# Mutating a minibinder against a GST C-terminal domain-containing protein

The target, a GST C-terminal domain-containing protein or one domain of it: MSSSLGPSFSILPTSMTRRASSWKEPAARAQVISWVMWQMGSGPYLGGGFGHFYNYAPVKIEYAVNRFTFETKRQFDVLNNQLKDGRPYLCGDEYTLADIMIWPWYGILALGKMYGDAKTFLDIEESYPHVMKWAHRIAAREPVVRGKKVNKTWGPKEGQLRERHARSDFDTRTEDKLNPDP

The starting 74-residue minibinder: MEDFDFEEFLRRVEEADDEDELEDLLMEVNEEIKMLWSKGYPGNPEKHSELRQLFAMIMRRLFDAYFDDDDDDD

Computed backbone of the complex, before any changes:
Amino acid sequence: MSSSLGPSFSILPTSMTRRASSWKEPAARAQVISWVMWQMGSGPYLGGGFGHFYNYAPVKIEYAVNRFTFETKRQFDVLNNQLKDGRPYLCGDEYTLADIMIWPWYGILALGKMYGDAKTFLDIEESYPHVMKWAHRIAAREPVVRGKKVNKTWGPKEGQLRERHARSDFDTRTEDKLNPDP
Amino acid sequence: MEDFDFEEFLRRVEEADDEDELEDLLMEVNEEIKMLWSKGYPGNPEKHSELRQLFAMIMRRLFDAYFDDDDDDD
């Protein structure tokens, strides 16, 4: 597919994780970066649009919810189609920065841990099965979950709001637990 | 929001030693952005600007760490 850049980088990486990280090759790297940019462009509509009007806005505005619902489902469709060929991660066989950036928004939502009952409202389980498999696969990566030791919540004092906002505690922190649901 | 401490996050980014720490910080910044945009973006433009700055710094560090072997630095 056409990329912004020509393929003139013939630089061989010195394995960062020592030989395993093939996605860091220049061409594969460009794909990973492209997905990171996709998330940066898509996130405002997911969070500031759908999440706000569906879950946090003090007044229900049906038109706004509907508009951002269509956009959110389109975003999930993009992800589902990317994962449709059975690949375990967004850019192929390796867990990359693309997954790290996108999963906290779309994976957590797919698992029902964000924006109240939005998983059911968006029909994610039935409509986006490849996203569901991907979301569960990443949630089950114990080294990431346990390695982040969430118990290092920032301080017993306030980490509370931000303590472990990472996935290490998504059954409590990734939901609206910090803010009461309406 | 309220309890986001930009200087503390900045220090953590500057002191991070490896990719795992930077990836964790990126997830934290992402979560803050998610909450800011979902709950009350218009009410805190300074926090939004700070979070975007942290995001860019972390991404630059991760790109350097991931692609350090390119020799494009010479």

The site is largely helical. Binder helix 2 runs from target Ile100 past Trp105 to Tyr56 and Tyr115, while helix 3 covers target Met40, Val36 and Leu97 and ends near Lys24 and Arg29.

All structures and outcomes here are computed predictions, not measurements. Each trial mutates the best binder so far, called the reference.

## Asp20 to Asn, Asp70 to Gly

What does removing these two negative charges do? The ranking is about level, and the start remains the reference. Position 20 in helix 2 has no steady target contact either way, and loop residue Asp70 only grazes target Pro26 and Arg29, so glycine seems to give up little.

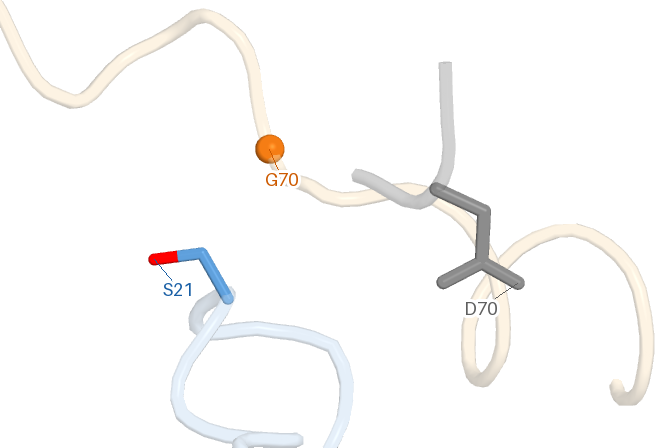
Asp70 to Gly near target Ser21, with the old binder laid onto the new pose; old side chains are gray, new ones orange and target residues blue. These views use one predicted model apiece and draw its polar contacts as dashes; the text goes by what most predictions agree on, which may be fewer bonds.

## Lys34 to Met, Met59 to Leu

How does the binder fare with one mutation in each interface helix? It ranks higher and becomes the reference. Lys34 hydrogen-bonds to the backbone of target Pro104 and rests against Trp105 and Met114. Methionine loses the bond but keeps the latter two and adds target Leu46 and Tyr115, suggesting that this nonpolar patch prefers an uncharged chain. Leu59 retains target Val36 and trades Leu97 for Met40. Either mutation could supply the gain.

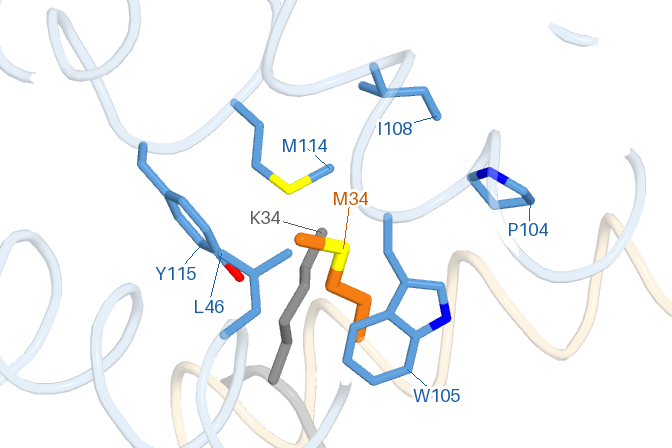
Lys34 to Met among target Leu46, Trp105, Met114 and Tyr115.

## Leu26 to Ser, Tyr66 to Arg

What follows when both helices become more polar? The predicted effect is negative. Leu26 lies against target Met101, whereas serine only brushes Ile100. Tyr66 meets target Trp23, Lys24 and Leu97, whereas arginine scarcely reaches the like-charged Lys24. Lost nonpolar packing is a likely cause, and binder Glu19 also loses its salt bridge to that lysine.

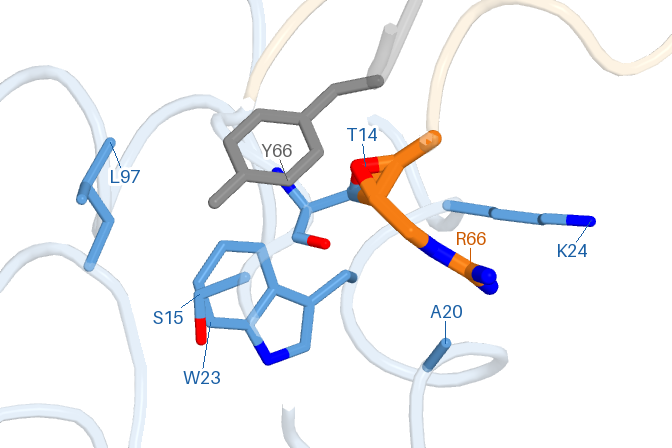
Tyr66 to Arg near target Trp23, Lys24 and Leu97.

## Glu32 to Leu, Met35 to Gln, Tyr66 to Asp, Phe67 to Asp

What if two rings become acids, alongside two mutations in helix 2? This design ranks lower. Asp66 forms salt bridges with target Lys24 and Arg29, but the tyrosine's packing goes, as does that of Phe67 against target Arg29 and Ile33. Position 35 lets go of target Met114, and position 32 has no steady contact before or after. The charge pairs apparently cannot repay the lost packing.

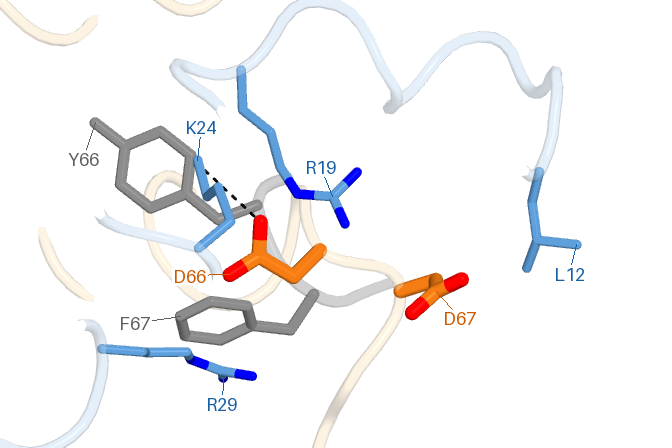
Tyr66 to Asp and Phe67 to Asp near target Lys24 and Arg29, with the old binder laid onto the new pose.

## Glu31 to Ala, Met35 to Glu

Does moving a negative charge one turn along helix 2 matter? The predicted effect is neutral, so the reference stays. Alanine gives up most of Glu31's contact with target Pro104 and Ile108, while position 35 leaves target Met114 and just skims Tyr56. Those contacts appear dispensable in this design.

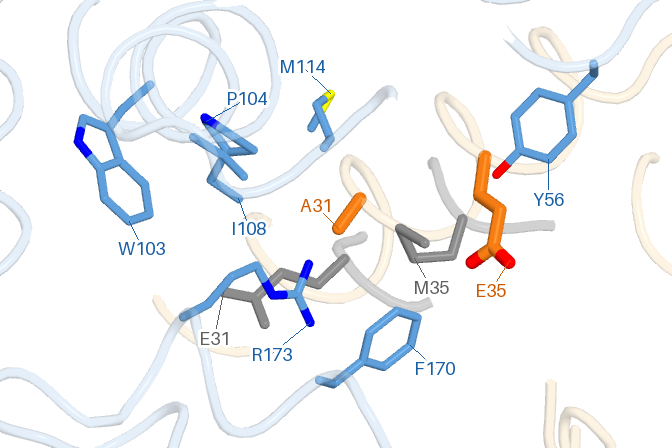
Glu31 to Ala and Met35 to Glu near target Tyr56, Pro104, Ile108 and Met114.

## Met34 to Phe, Ser38 to Trp, Phe67 to Tyr, Asp70 to Met

How are four larger side chains received? The variant ranks far lower. It has no reliable pose, leaving only the old contacts as evidence. Ser38 hydrogen-bonds to target Tyr115 and the Gly47 backbone, and Met34 also touches Tyr115, so two new rings could crowd that spot. Contributions from positions 67 and 70 cannot be excluded.

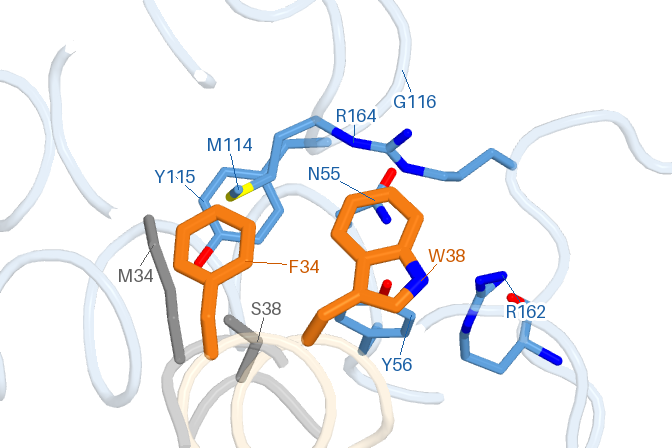
Ser38 to Trp and Met34 to Phe, laid onto the earlier pose near target Tyr56, Met114 and Tyr115.

## Met27 to Tyr, Phe63 to Ala

What comes of adding a ring to helix 2 and taking one from helix 3? The predicted effect is negative, and the binder's placement becomes uncertain. In the reference, Met27 fits against target Ile100, Trp103 and Pro104, and Phe63 covers target Leu97. Tyrosine may be too rigid for the first role, or alanine too short for the second.

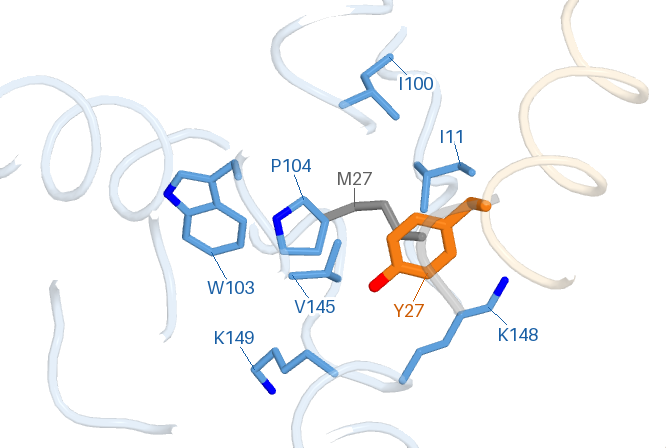
Met27 to Tyr near target Ile100, Trp103 and Pro104.

## Asp3 to Val, Ser38 to Leu, Asp69 to Gln, Asp70 to Tyr

Where does replacing a serine and three loop acids leave the design? It ranks lower, without a dependable pose. None of these aspartates steadily touches the target, so suspicion falls on Leu38, which adds bulk and lacks serine's hydrogen-bonding hydroxyl. The altered net charge could also matter.

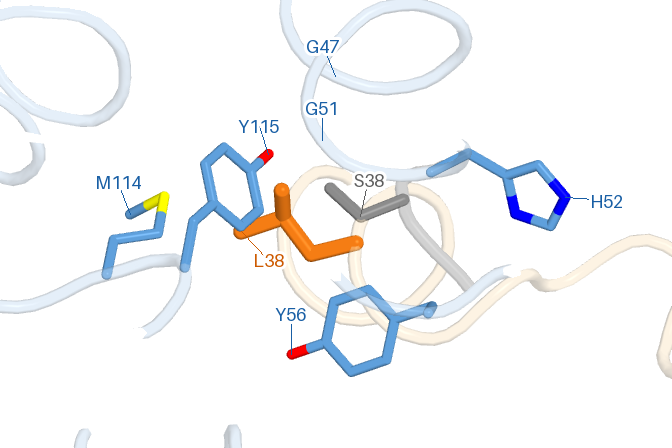
Ser38 to Leu, laid onto the earlier pose near target Gly47, His52, Tyr56 and Tyr115.

## Lys39 to Gln, Phe63 to Val

What is the effect of shortening these two side chains? It is predicted to be negative. Gln39 leans on target Tyr56 as lysine does, but Val63 hardly reaches target Leu97, and binder Tyr66 slips off target Lys24. Together with the alanine trial, this suggests that position 63 needs a large nonpolar group.

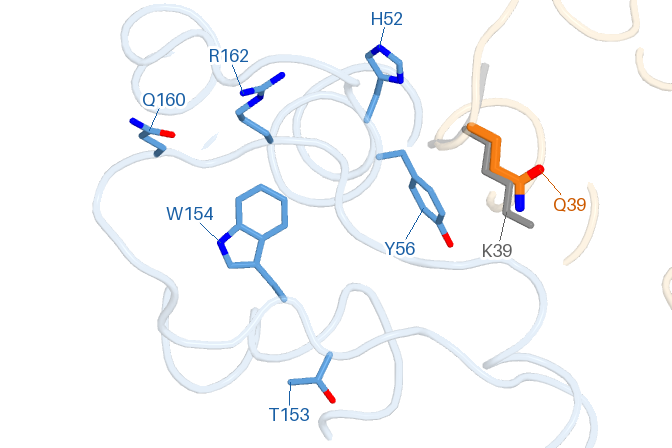
Lys39 to Gln near target His52 and Tyr56.

## Glu2 to Asp, Asp3 to Asn, Ser38 to Gly, Tyr66 to Phe

What happens when two hydroxyls go and the N-terminal loop changes? The binder ranks lower and adopts a different pose. Ser38's hydrogen-bond network gives way to a bond from the glycine backbone to target Tyr56, and Phe66 meets target Arg29 in place of the tyrosine's partners. Positions 2 and 3 stay out of steady contact. Since smaller and larger replacements at 38 all accompany declines, serine's hydroxyl probably matters as well as its size.

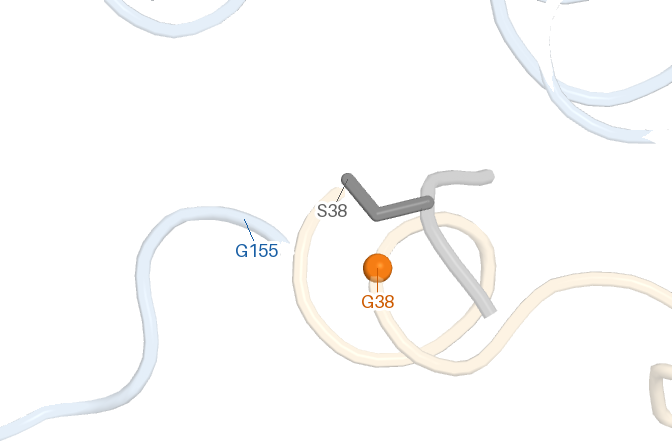
Ser38 to Gly near target Gly155, with the old binder laid onto the new pose.

## Met34 to Lys, Tyr41 to Phe

How does restoring the original lysine work alongside a loop mutation? The predicted effect is negative, and no trustworthy pose emerges. Charge may be unwelcome in Met34's nonpolar surroundings. However, the starting design docks with Lys34, so changing Tyr41, which rests on target Pro58, may contribute.

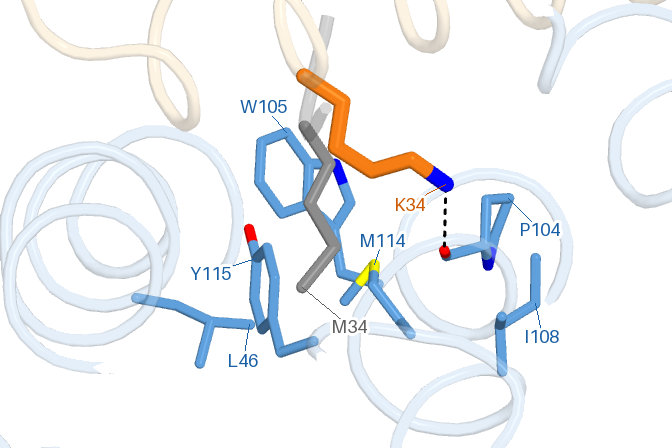
Met34 to Lys among target Leu46, Trp105, Met114 and Tyr115.

## Asp3 to Ala, Met27 to Ile

What does a branched chain at 27 do, paired with one less acid? The result ranks lower. Isoleucine keeps target Ile100 but loses Trp103 and Pro104, and binder Asn30 switches its hydrogen bond from target Trp105 to Gln39. Position 3 has no steady contact, so this trial, like the one with Tyr27, points to a need for methionine's flexible reach.

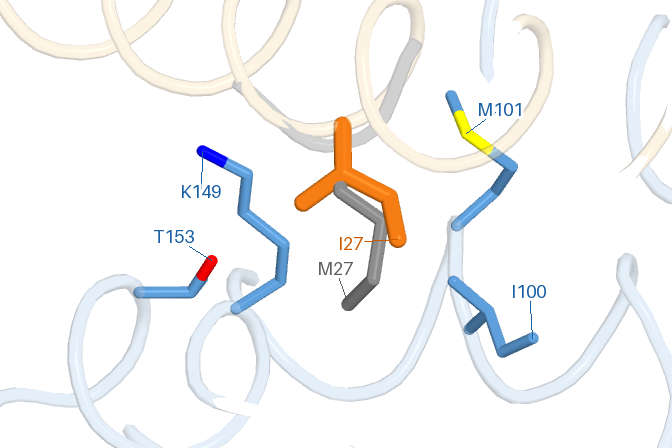
Met27 to Ile near target Ile100 and Met101, with the old binder laid onto the new pose.

## Asp24 to Val, Leu59 to Phe

How does extra nonpolar surface on both helices fare? The predicted effect is large and positive, making this the reference. Asp24 only grazes target Val144, whereas valine settles against Pro143. Phe59 keeps target Val36 and exchanges Met40 for Leu97 and Met101. As the pose shifts, binder Met27 reaches target Val144 and binder Glu31 hydrogen-bonds to target Trp154. Better coverage of both nonpolar patches plausibly explains the gain, though neither mutation is tested alone.

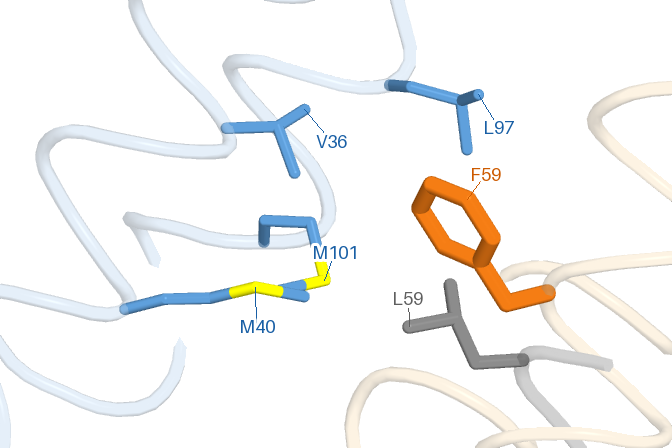
Leu59 to Phe among target Val36, Met40, Leu97 and Met101.

## Asp3 to Asn, Leu26 to Ile, Glu28 to Gln, Phe55 to Tyr

Do four conservative mutations make a difference? The design ranks higher, and all four carry forward. Their own contacts do not explain why: Ile26 keeps target Met101 but loses Ile100, Gln28 stays on target Asn151, Tyr55 stays on target Met40 and Met101, and Asn3 has no steady partner. The benefit may come from the shifted pose, in which binder Glu23 gains a hydrogen bond to target Tyr95 and a salt bridge to Arg141.

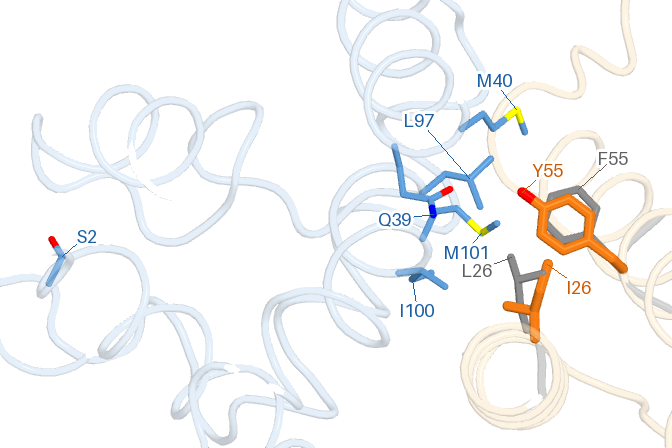
Phe55 to Tyr and Leu26 to Ile near target Met40, Ile100 and Met101.

## Asn30 to Ser, Tyr66 to Leu

What if each helix takes a smaller residue? The variant ranks lower. Ser30 still touches target Pro104 and Trp105 but lacks asparagine's hydrogen bond to Trp105. Tyr66 now spans target Leu97 and Ile100, and leucine retains only Leu97. Either loss of reach could account for the decline.

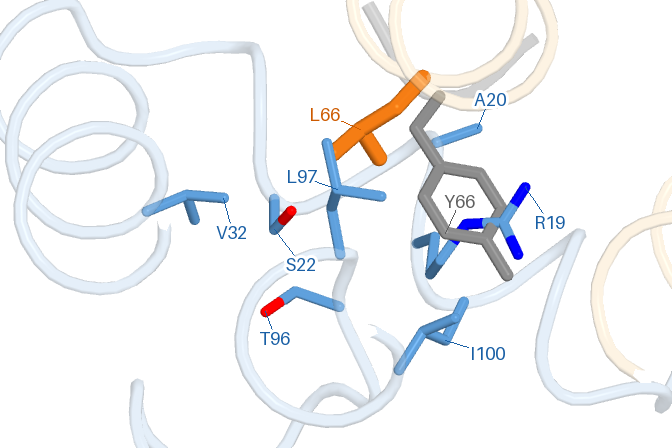
Tyr66 to Leu near target Leu97 and Ile100.

## What the target wants

The best design comes from trial 14 and ranks far higher than the start. It carries Asp3 to Asn, Asp24 to Val, Leu26 to Ile, Glu28 to Gln, Lys34 to Met, Phe55 to Tyr and Met59 to Phe.

Its sequence: MENFDFEEFLRRVEEADDEDELEVLIMQVNEEIMMLWSKGYPGNPEKHSELRQLYAMIFRRLFDAYFDDDDDDD

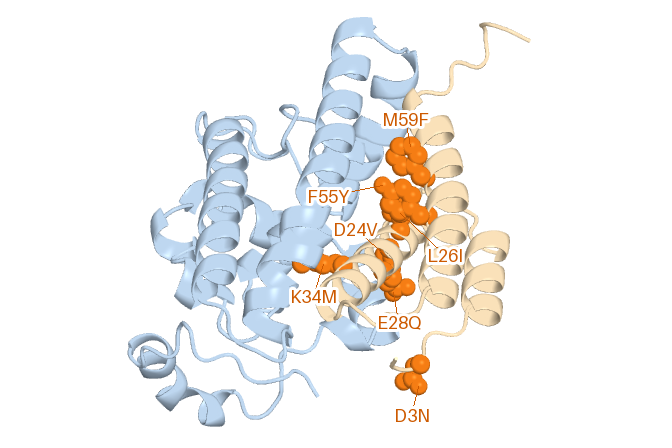
The final complex, with the target pale blue, the binder pale orange and side chains that differ from the start as orange spheres.

Because mutations arrive in groups, preferences at single positions are inferences. On binder helix 2, the predictions favor flexible methionines at 27 and 34, against the target's Ile100 to Trp105 stretch, and a small nonpolar residue at 24, against target Pro143. They also favor well-placed polar groups: Glu23 facing target Tyr95 and Arg141, Asn30 facing target Trp105, and Ser38 facing target Gly47 and Tyr115.

On helix 3, they favor aromatic rings at 55, 59, 63, 66 and 67, covering the target surface around Val36, Met40, Leu97 and Met101. They disfavor replacing Ser38, putting a ring or branched chain at 27, shrinking 63, and trading packing for charge at 34, 66 or 67, even where salt bridges form.